User: A phenylalanine on a helix stands out at this site on the target, a small nuclear ribonucleoprotein Prp3 C-terminal domain-containing protein from Protostomia.

The target sequence: MGVHVAVYRVKDLFECASAKFKVEANASQLHMTGTVALHRGCCVVVVEGGPKQHAKYKRLMLHRIKWEEDMVKDADGSDVPNSCSLVWEGTVQQRAFGDMKFKVFAIEKQARAHFQSHRVEQYWDLAYSGAVLSQAD

The starting 65-residue minibinder: SREETEREIRELEEVLRRYREEGDRRSLYRAFAALMTGDPDEPDEDVTDEEVVSVLRRYLAVLQQ

Predicted complex (target, then binder):
Amino acid sequence: MGVHVAVYRVKDLFECASAKFKVEANASQLHMTGTVALHRGCCVVVVEGGPKQHAKYKRLMLHRIKWEEDMVKDADGSDVPNSCSLVWEGTVQQRAFGDMKFKVFAIEKQARAHFQSHRVEQYWDLAYSGAVLSQAD
Amino acid sequence: SREETEREIRELEEVLRRYREEGDRRSLYRAFAALMTGDPDEPDEDVTDEEVVSVLRRYLAVLQQ
Repeated sequence: MGVHVAVYRVKDLFECASAKFKVEANASQLHMTGTVALHRGCCVVVVEGGPKQHAKYKRLMLHRIKWEEDMVKDADGSDVPNSCSLVWEGTVQQRAFGDMKFKVFAIEKQARAHFQSHRVEQYWDLAYSGAVLSQAD
Repeated sequence: SREETEREIRELEEVLRRYREEGDRRSLYRAFAALMTGDPDEPDEDVTDEEVVSVLRRYLAVLQQ
């Protein structure tokens, strides 16, 4: 009846060309729409589609891509394992995005504005709140 | 690592060669399924050999950067 949505937070998707390819190629093959916001220390992947496509995409993001095998730089320059977590999923009335595109935002406010322009700033806020708490520890 | 990437490049080049020269569709679709979220023995509906080759070549180009 509605559109299923999943929001993933990825620590680093700037330097992982193989992971970037898989994130986009699988969304395209599954006919999912969405967006990828690249911000240092907090990258956000949003996918929209049907429940069967989401089950496959969740397996990709949480199990098939071995994020933790790569060491990446966190926001303060330290080497840490990469990571991906599912920060939200739910059903909405309509898609917020078109075909998945990667957009780079140097400033957090600009990343949030990207989501706000699509009226889904809560996706960014959910992911970013987790990134801030992780960095504060 | 660089060594792991070079190994993946060689393996993918061999898959593409075996398809082109020997008609090895099984190796082709196994590589596709490893890259995508599909069953290696049951290709996703509505994909053609040419589309699979295209995806694998694009991935090869990414690895070779």

How do they meet?

Expert: The structures and binding effects are all computed, not measured, and may be mistaken. That residue, target Phe21, lies against binder Leu35 on helix 2 and Val55, Arg58 and Tyr59 on helix 3. In the intervening binder loop, Met36 and Thr37 reach the surface around target Asn26.

User: If we change binder Ala34 to Gly, Leu35 to Met and Arg58 to Lys, should we expect improvement?

Expert: No, expect a decline. Gly34 keeps a backbone hydrogen bond to target Arg64, and Lys58 still meets target Phe21. Met35 loses packing against target Lys22 but adds a backbone bond to Asn26. Glycine may loosen helix 2, though the effects cannot be separated.

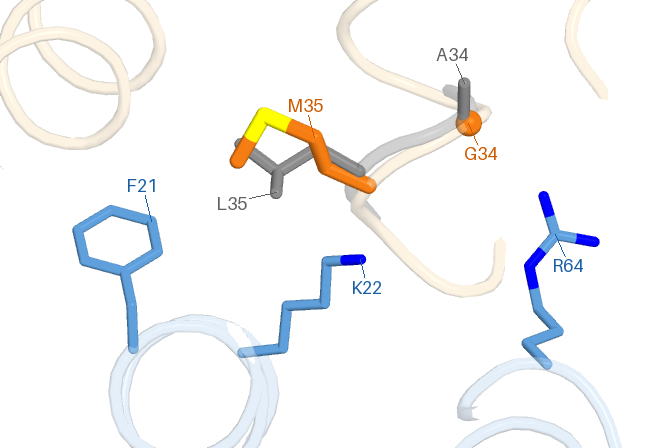
Leu35 to Met and Ala34 to Gly near target Phe21, Lys22 and Arg64, with old side chains gray, new ones orange and target residues blue. In every panel, a dashed line is a polar contact in that particular model; the discussion ignores those that don't recur across predictions.

User: Classify the Val55 to Thr mutant as affinity-enhancing, affinity-reducing or neutral.

Expert: Affinity-enhancing, by prediction, so it becomes the working design. Both side chains rest against target Phe21, leaving the gain unexplained by contacts. Threonine keeps valine's branched shape, and its hydroxyl may suit a partly solvated spot.

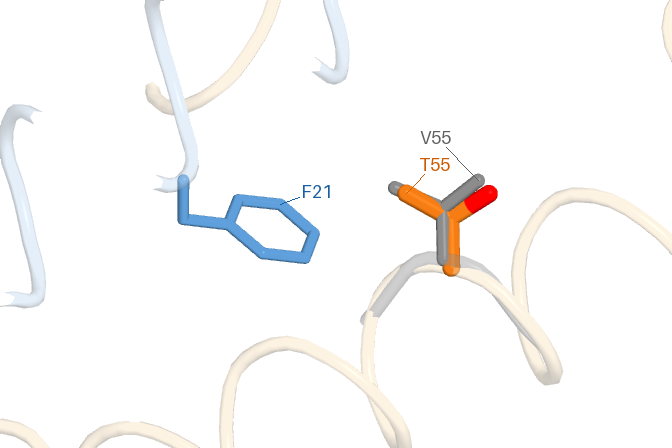
Val55 to Thr beside target Phe21.

User: How does Thr37 to Tyr alter the interaction?

Expert: The predicted interaction is diminished. Binder Thr37 nestles against target Lys56 and Leu60, with a backbone bond to Asn26. Tyrosine trades these for target Gln29 and Leu30, and neighboring binder Met36 loses some contacts. The ring is probably too large for the original niche.

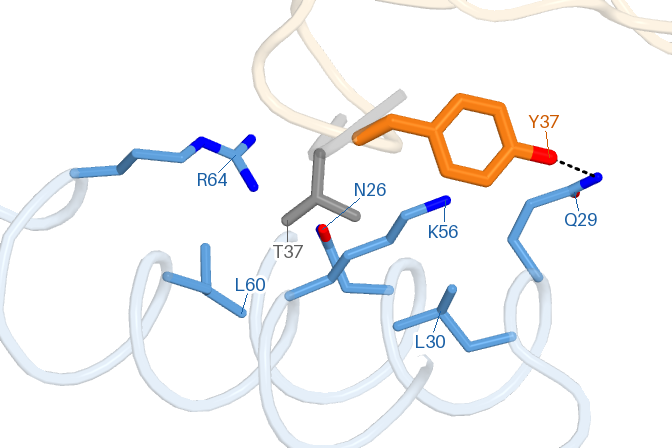
Thr37 to Tyr among target Asn26, Gln29, Leu30, Lys56 and Leu60.

User: Does combining Met36 to Gln, Val47 to Thr and Tyr59 to Phe improve binding, or is it a liability?

Expert: It's a major predicted liability, with no reliable bound arrangement. In the working design, Met36 covers target Ala25, Asn26 and Gln29, loop residue Val47 grazes target Gln29, and Tyr59 hydrogen-bonds to target Ser18. Phenylalanine lacks tyrosine's hydroxyl and the other changes add polarity, but this mutant cannot apportion blame.

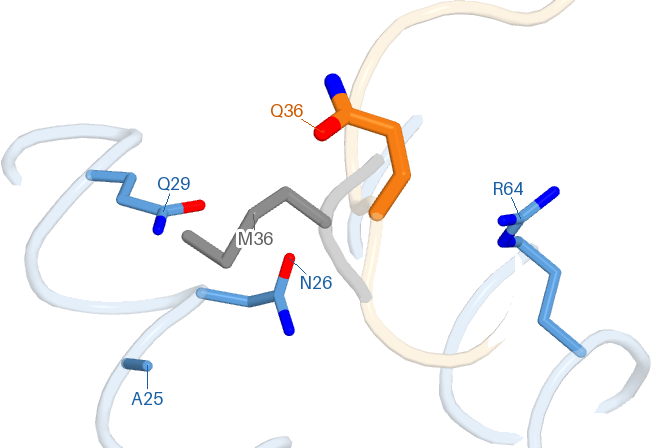
Met36 to Gln near target Ala25, Asn26, Gln29 and Arg64.

User: Should we expect improvement from Met36 to Gln alone?

Expert: No, expect a steep decline. Again the binder cannot be placed with confidence, so this mutation suffices to disrupt the modelled complex. Glutamine has roughly methionine's reach, which suggests that the patch around target Ala25 needs a nonpolar partner. Burying an amide is costly without compensating hydrogen bonds.

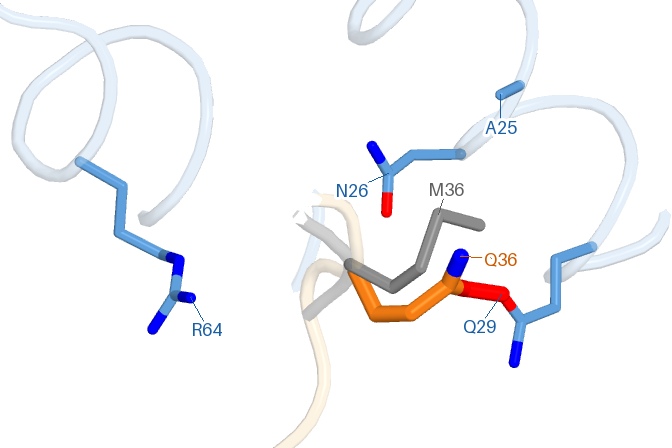
Met36 to Gln with target Ala25, Asn26, Gln29 and Arg64.

User: How would you classify Met36 to Leu for affinity?

Expert: It is predicted to be affinity-reducing. Leucine retains packing with target Ala25, Asn26 and Gln29 but loses methionine's backbone bond to target Arg64. Being nonpolar probably limits the damage, while its shorter, branched shape may fit less well.

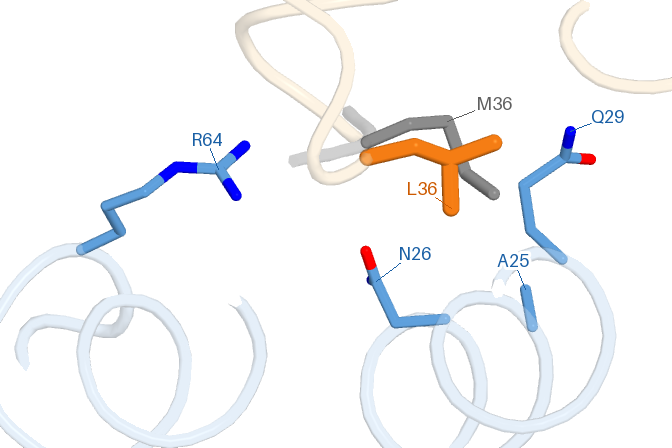
Met36 to Leu near target Ala25, Asn26, Gln29 and Arg64.

User: State how Val62 to Phe alters the interaction.

Expert: It is greatly diminished in the prediction. Val62, on binder helix 3, sits against target Ala17. Phenylalanine reaches target Phe21 as well, but binder Ala34 loses its backbone bond to target Arg64. The added bulk may lever the binder out of position.

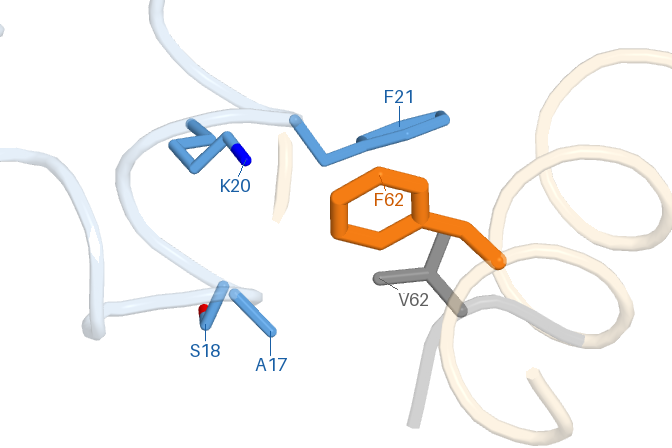
Val62 to Phe beside target Ala17, Ser18, Lys20 and Phe21.

User: Is Met36 to Val an improvement or a liability?

Expert: It's a predicted liability. Valine still touches target Ala25 and Gln29 but gives up Asn26 and the backbone bond to Arg64. Binder Arg58 also loses a salt bridge to target Glu24. Together with glutamine and leucine, this suggests that length, flexibility and nonpolar character all matter here.

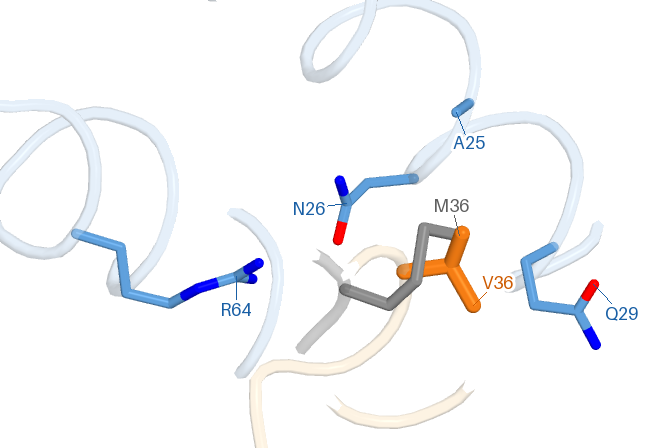
Met36 to Val near target Ala25, Asn26, Gln29 and Arg64.

User: If we introduce Glu13 to Arg, Pro43 to Val and Thr55 to Val, should the binder improve?

Expert: No, expect a large decline. Binder positions 13, in helix 1, and 43, in the loop, make no lasting target contact before or after, and position 55 stays against target Phe21. New bonds elsewhere do not explain the drop. Restoring valine undoes an earlier gain, and losing proline may slacken the loop, but their shares are unknown.

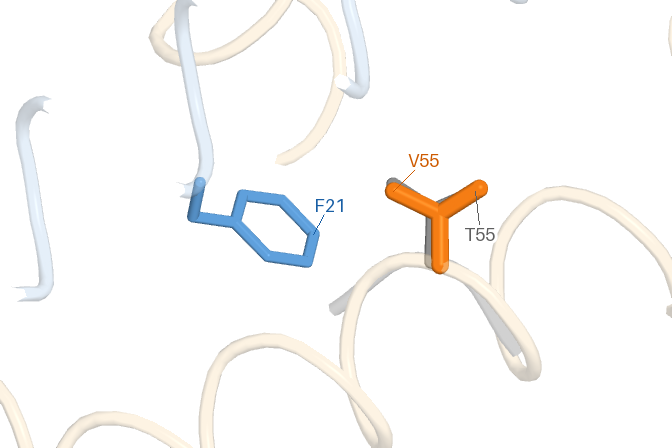
Thr55 to Val beside target Phe21.

User: Classify Asp44 to Glu by its effect on affinity.

Expert: Strongly affinity-reducing, as modelled. This binder loop residue goes from brushing target Lys56 to brushing Gln29, contacts too faint to account for the result. Since the charge is unchanged, the extra length may disturb the loop's shape.

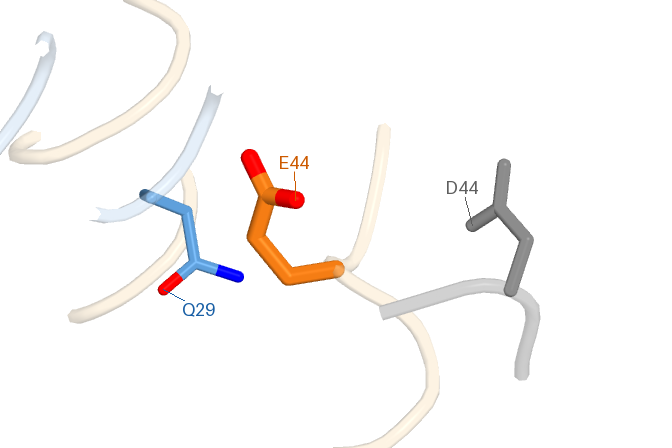
Asp44 to Glu near target Gln29, with the old binder laid onto the new pose.

User: What does binder Tyr59 to Arg do to the interaction?

Expert: The computed interaction is diminished. Arginine keeps contact with target Phe21 but loses tyrosine's packing and hydrogen bond with Ser18. The binder shifts, gaining salt bridges to target Arg64 while its Ala34 and Leu35 lose backbone bonds. Tyrosine's ring and hydroxyl may help hold the alignment.

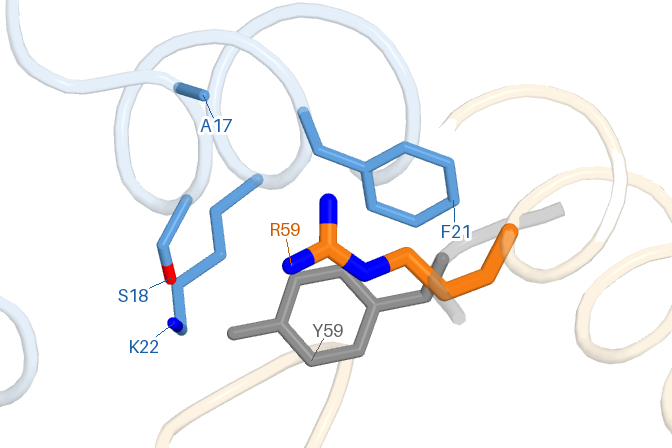
Tyr59 to Arg among target Ala17, Ser18, Phe21 and Lys22.

User: Do Ala33 to His, Glu45 to Asp and Arg58 to Lys together help binding or hinder it?

Expert: They are predicted to hinder it. His33, on binder helix 2, preserves the backbone bond to target Arg64. In the loop, Asp45 loses a glancing contact with target Gln29. Lys58 stays against target Phe21 but lacks the salt bridge to Glu24. Shorter charged side chains may fall short of their partners, though no mutation is isolated.

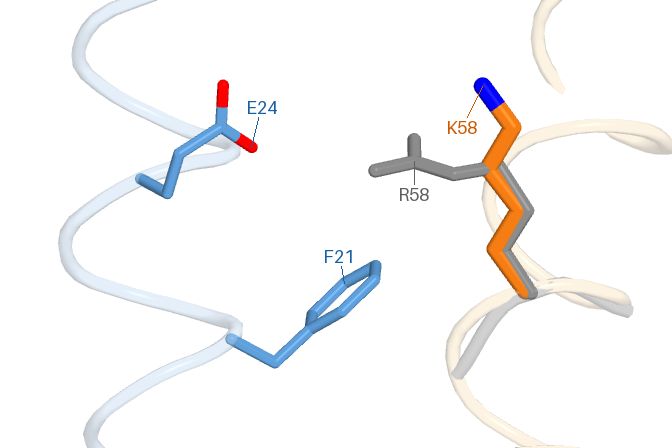
Arg58 to Lys beside target Phe21 and Glu24.

User: Would Asp44 to Asn be expected to improve the binder?

Expert: No, expect a decline. The light touch on target Lys56 disappears and nothing steady replaces it. Asparagine keeps aspartate's size and glutamate keeps its charge, yet both fare worse, so the loop may need both properties.

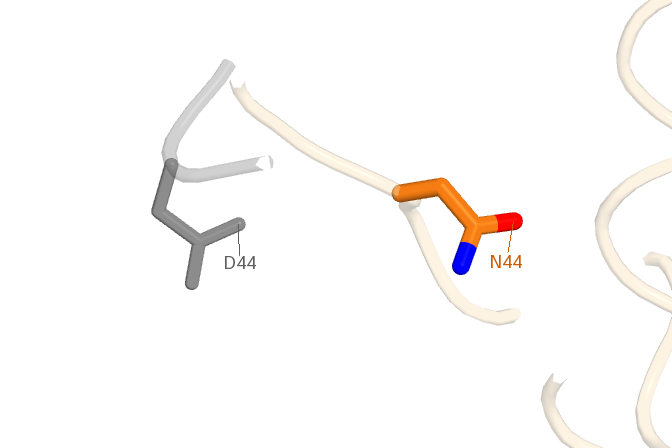
Asp44 to Asn, with the old binder laid onto the new pose.

User: Classify the mutant combining Leu35 to Tyr, Glu45 to Thr and Val47 to Gln.

Expert: It is predicted to reduce affinity sharply. Binder Leu35 fits against target Phe21 and Lys22, with a backbone bond to Asn26, whereas tyrosine only skims Lys22 and Asn26. Binder Met36 swaps packing on target Ala25 and Asn26 for Phe21. Thr45 loses its faint contact with target Gln29, while Gln47 keeps one. Crowding by tyrosine is plausible, but is not tested alone.

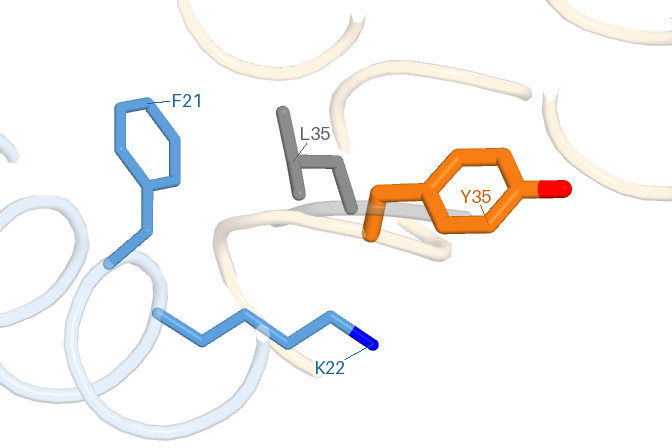
Leu35 to Tyr beside target Phe21 and Lys22.

User: How do binder Tyr29 to Arg, Ala34 to Glu and Thr37 to Val together alter the interaction?

Expert: The predicted interaction is enhanced, and all three join Thr55 in the working design. Position 29, on binder helix 2, has no stable target contact either way, and Glu34 keeps the backbone bond to target Arg64. Val37 retains threonine's contacts and adds packing against target Asn26. A methyl replacing a hydroxyl may suit target Leu60, and glutamate may complement Arg64's charge, but the credit belongs to the set.

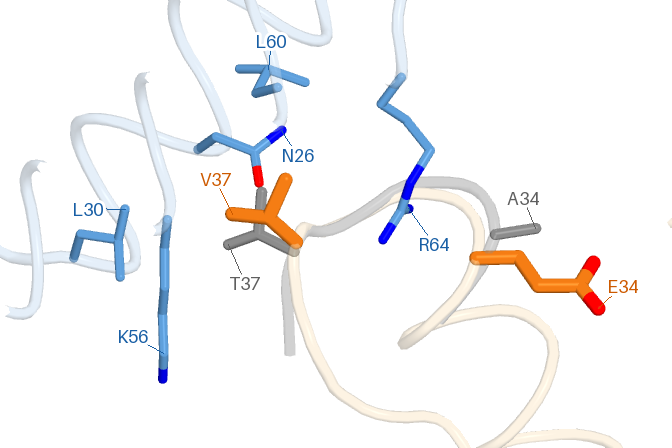
Thr37 to Val and Ala34 to Glu among target Asn26, Leu30, Lys56, Leu60 and Arg64.

User: Does Asp46 to Glu improve binding, or is it a liability?

Expert: It improves predicted binding and enters the working design. Neither residue holds a target contact, but its loop neighbors gain some. Binder Asp44 forms a backbone bond to target His31, while binder Glu45 forms one to target Gln29 and a salt bridge to Lys56. The benefit seems indirect, perhaps through reshaping the loop.

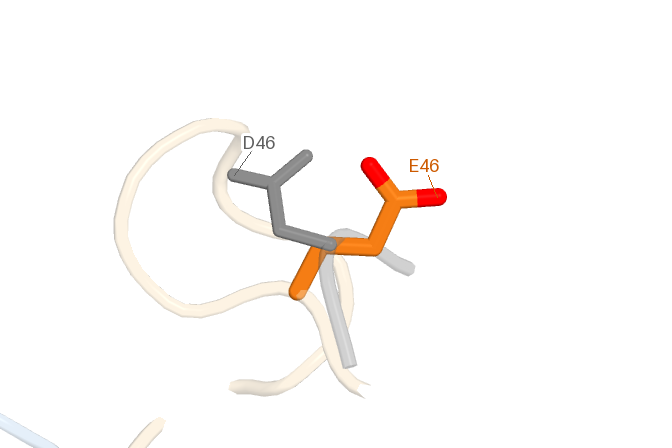
A close-up of binder Asp46 to Glu.

User: If we introduce Glu42 to Tyr, Asp44 to Ser and Glu45 to Arg, should we expect improvement?

Expert: No, expect a decline. Binder position 42 exchanges a salt bridge to target Lys52 for packing against His31. Ser44 and Arg45 make no steady contact, forfeiting the bonds to target His31, Gln29, Gln53 and Lys56. Removing these acids probably spoils the loop's match to the target lysines, despite new contacts elsewhere, though individual effects are unresolved.

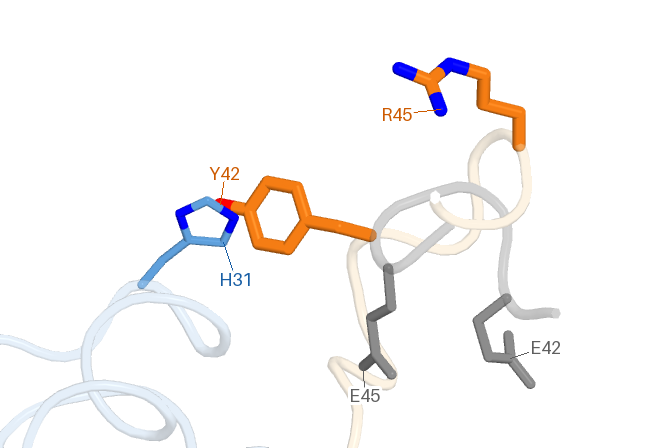
Glu45 to Arg and Glu42 to Tyr near target His31, with the old binder laid onto the new pose.

User: Which design is best overall?

Expert: The one carrying Tyr29 to Arg, Ala34 to Glu, Thr37 to Val, Asp46 to Glu and Val55 to Thr. It is predicted to bind far better than the start, with a confidently modelled interface.

Its sequence: SREETEREIRELEEVLRRYREEGDRRSLRRAFAELMVGDPDEPDEEVTDEEVVSTLRRYLAVLQQ

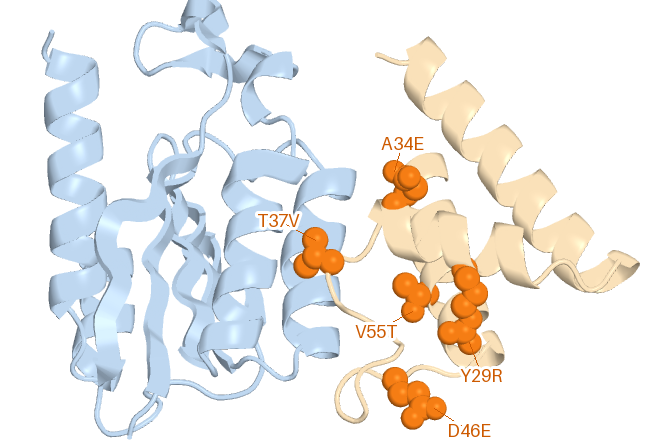
The final complex, with the target pale blue, the binder pale orange and side chains that differ from the start as orange spheres.

User: What does this target want from a binder?

Expert: The predictions favor surrounding target Phe21 with binder Leu35, Thr55, Arg58, Tyr59 and a compact Val62, with the tyrosine also bonding to target Ser18. They favor long, flexible, nonpolar methionine at binder position 36, across target Ala25, Asn26 and Gln29, and a small branched residue at 37, against target Lys56 and Leu60. Binder positions 33 and 34 hold target Arg64 through backbone bonds.

Further along the binder loop they favor acids of particular lengths: Glu42 and Glu45 facing target Lys52 and Lys56, with aspartate at 44 and glutamate at 46. They argue against glutamine or branched replacements at 36, aromatic bulk at 37 and 62, and arginine at 59. Less certainly, since the mutations come in groups, they also disfavor tyrosine at 35 and stripping the loop of its negative charge.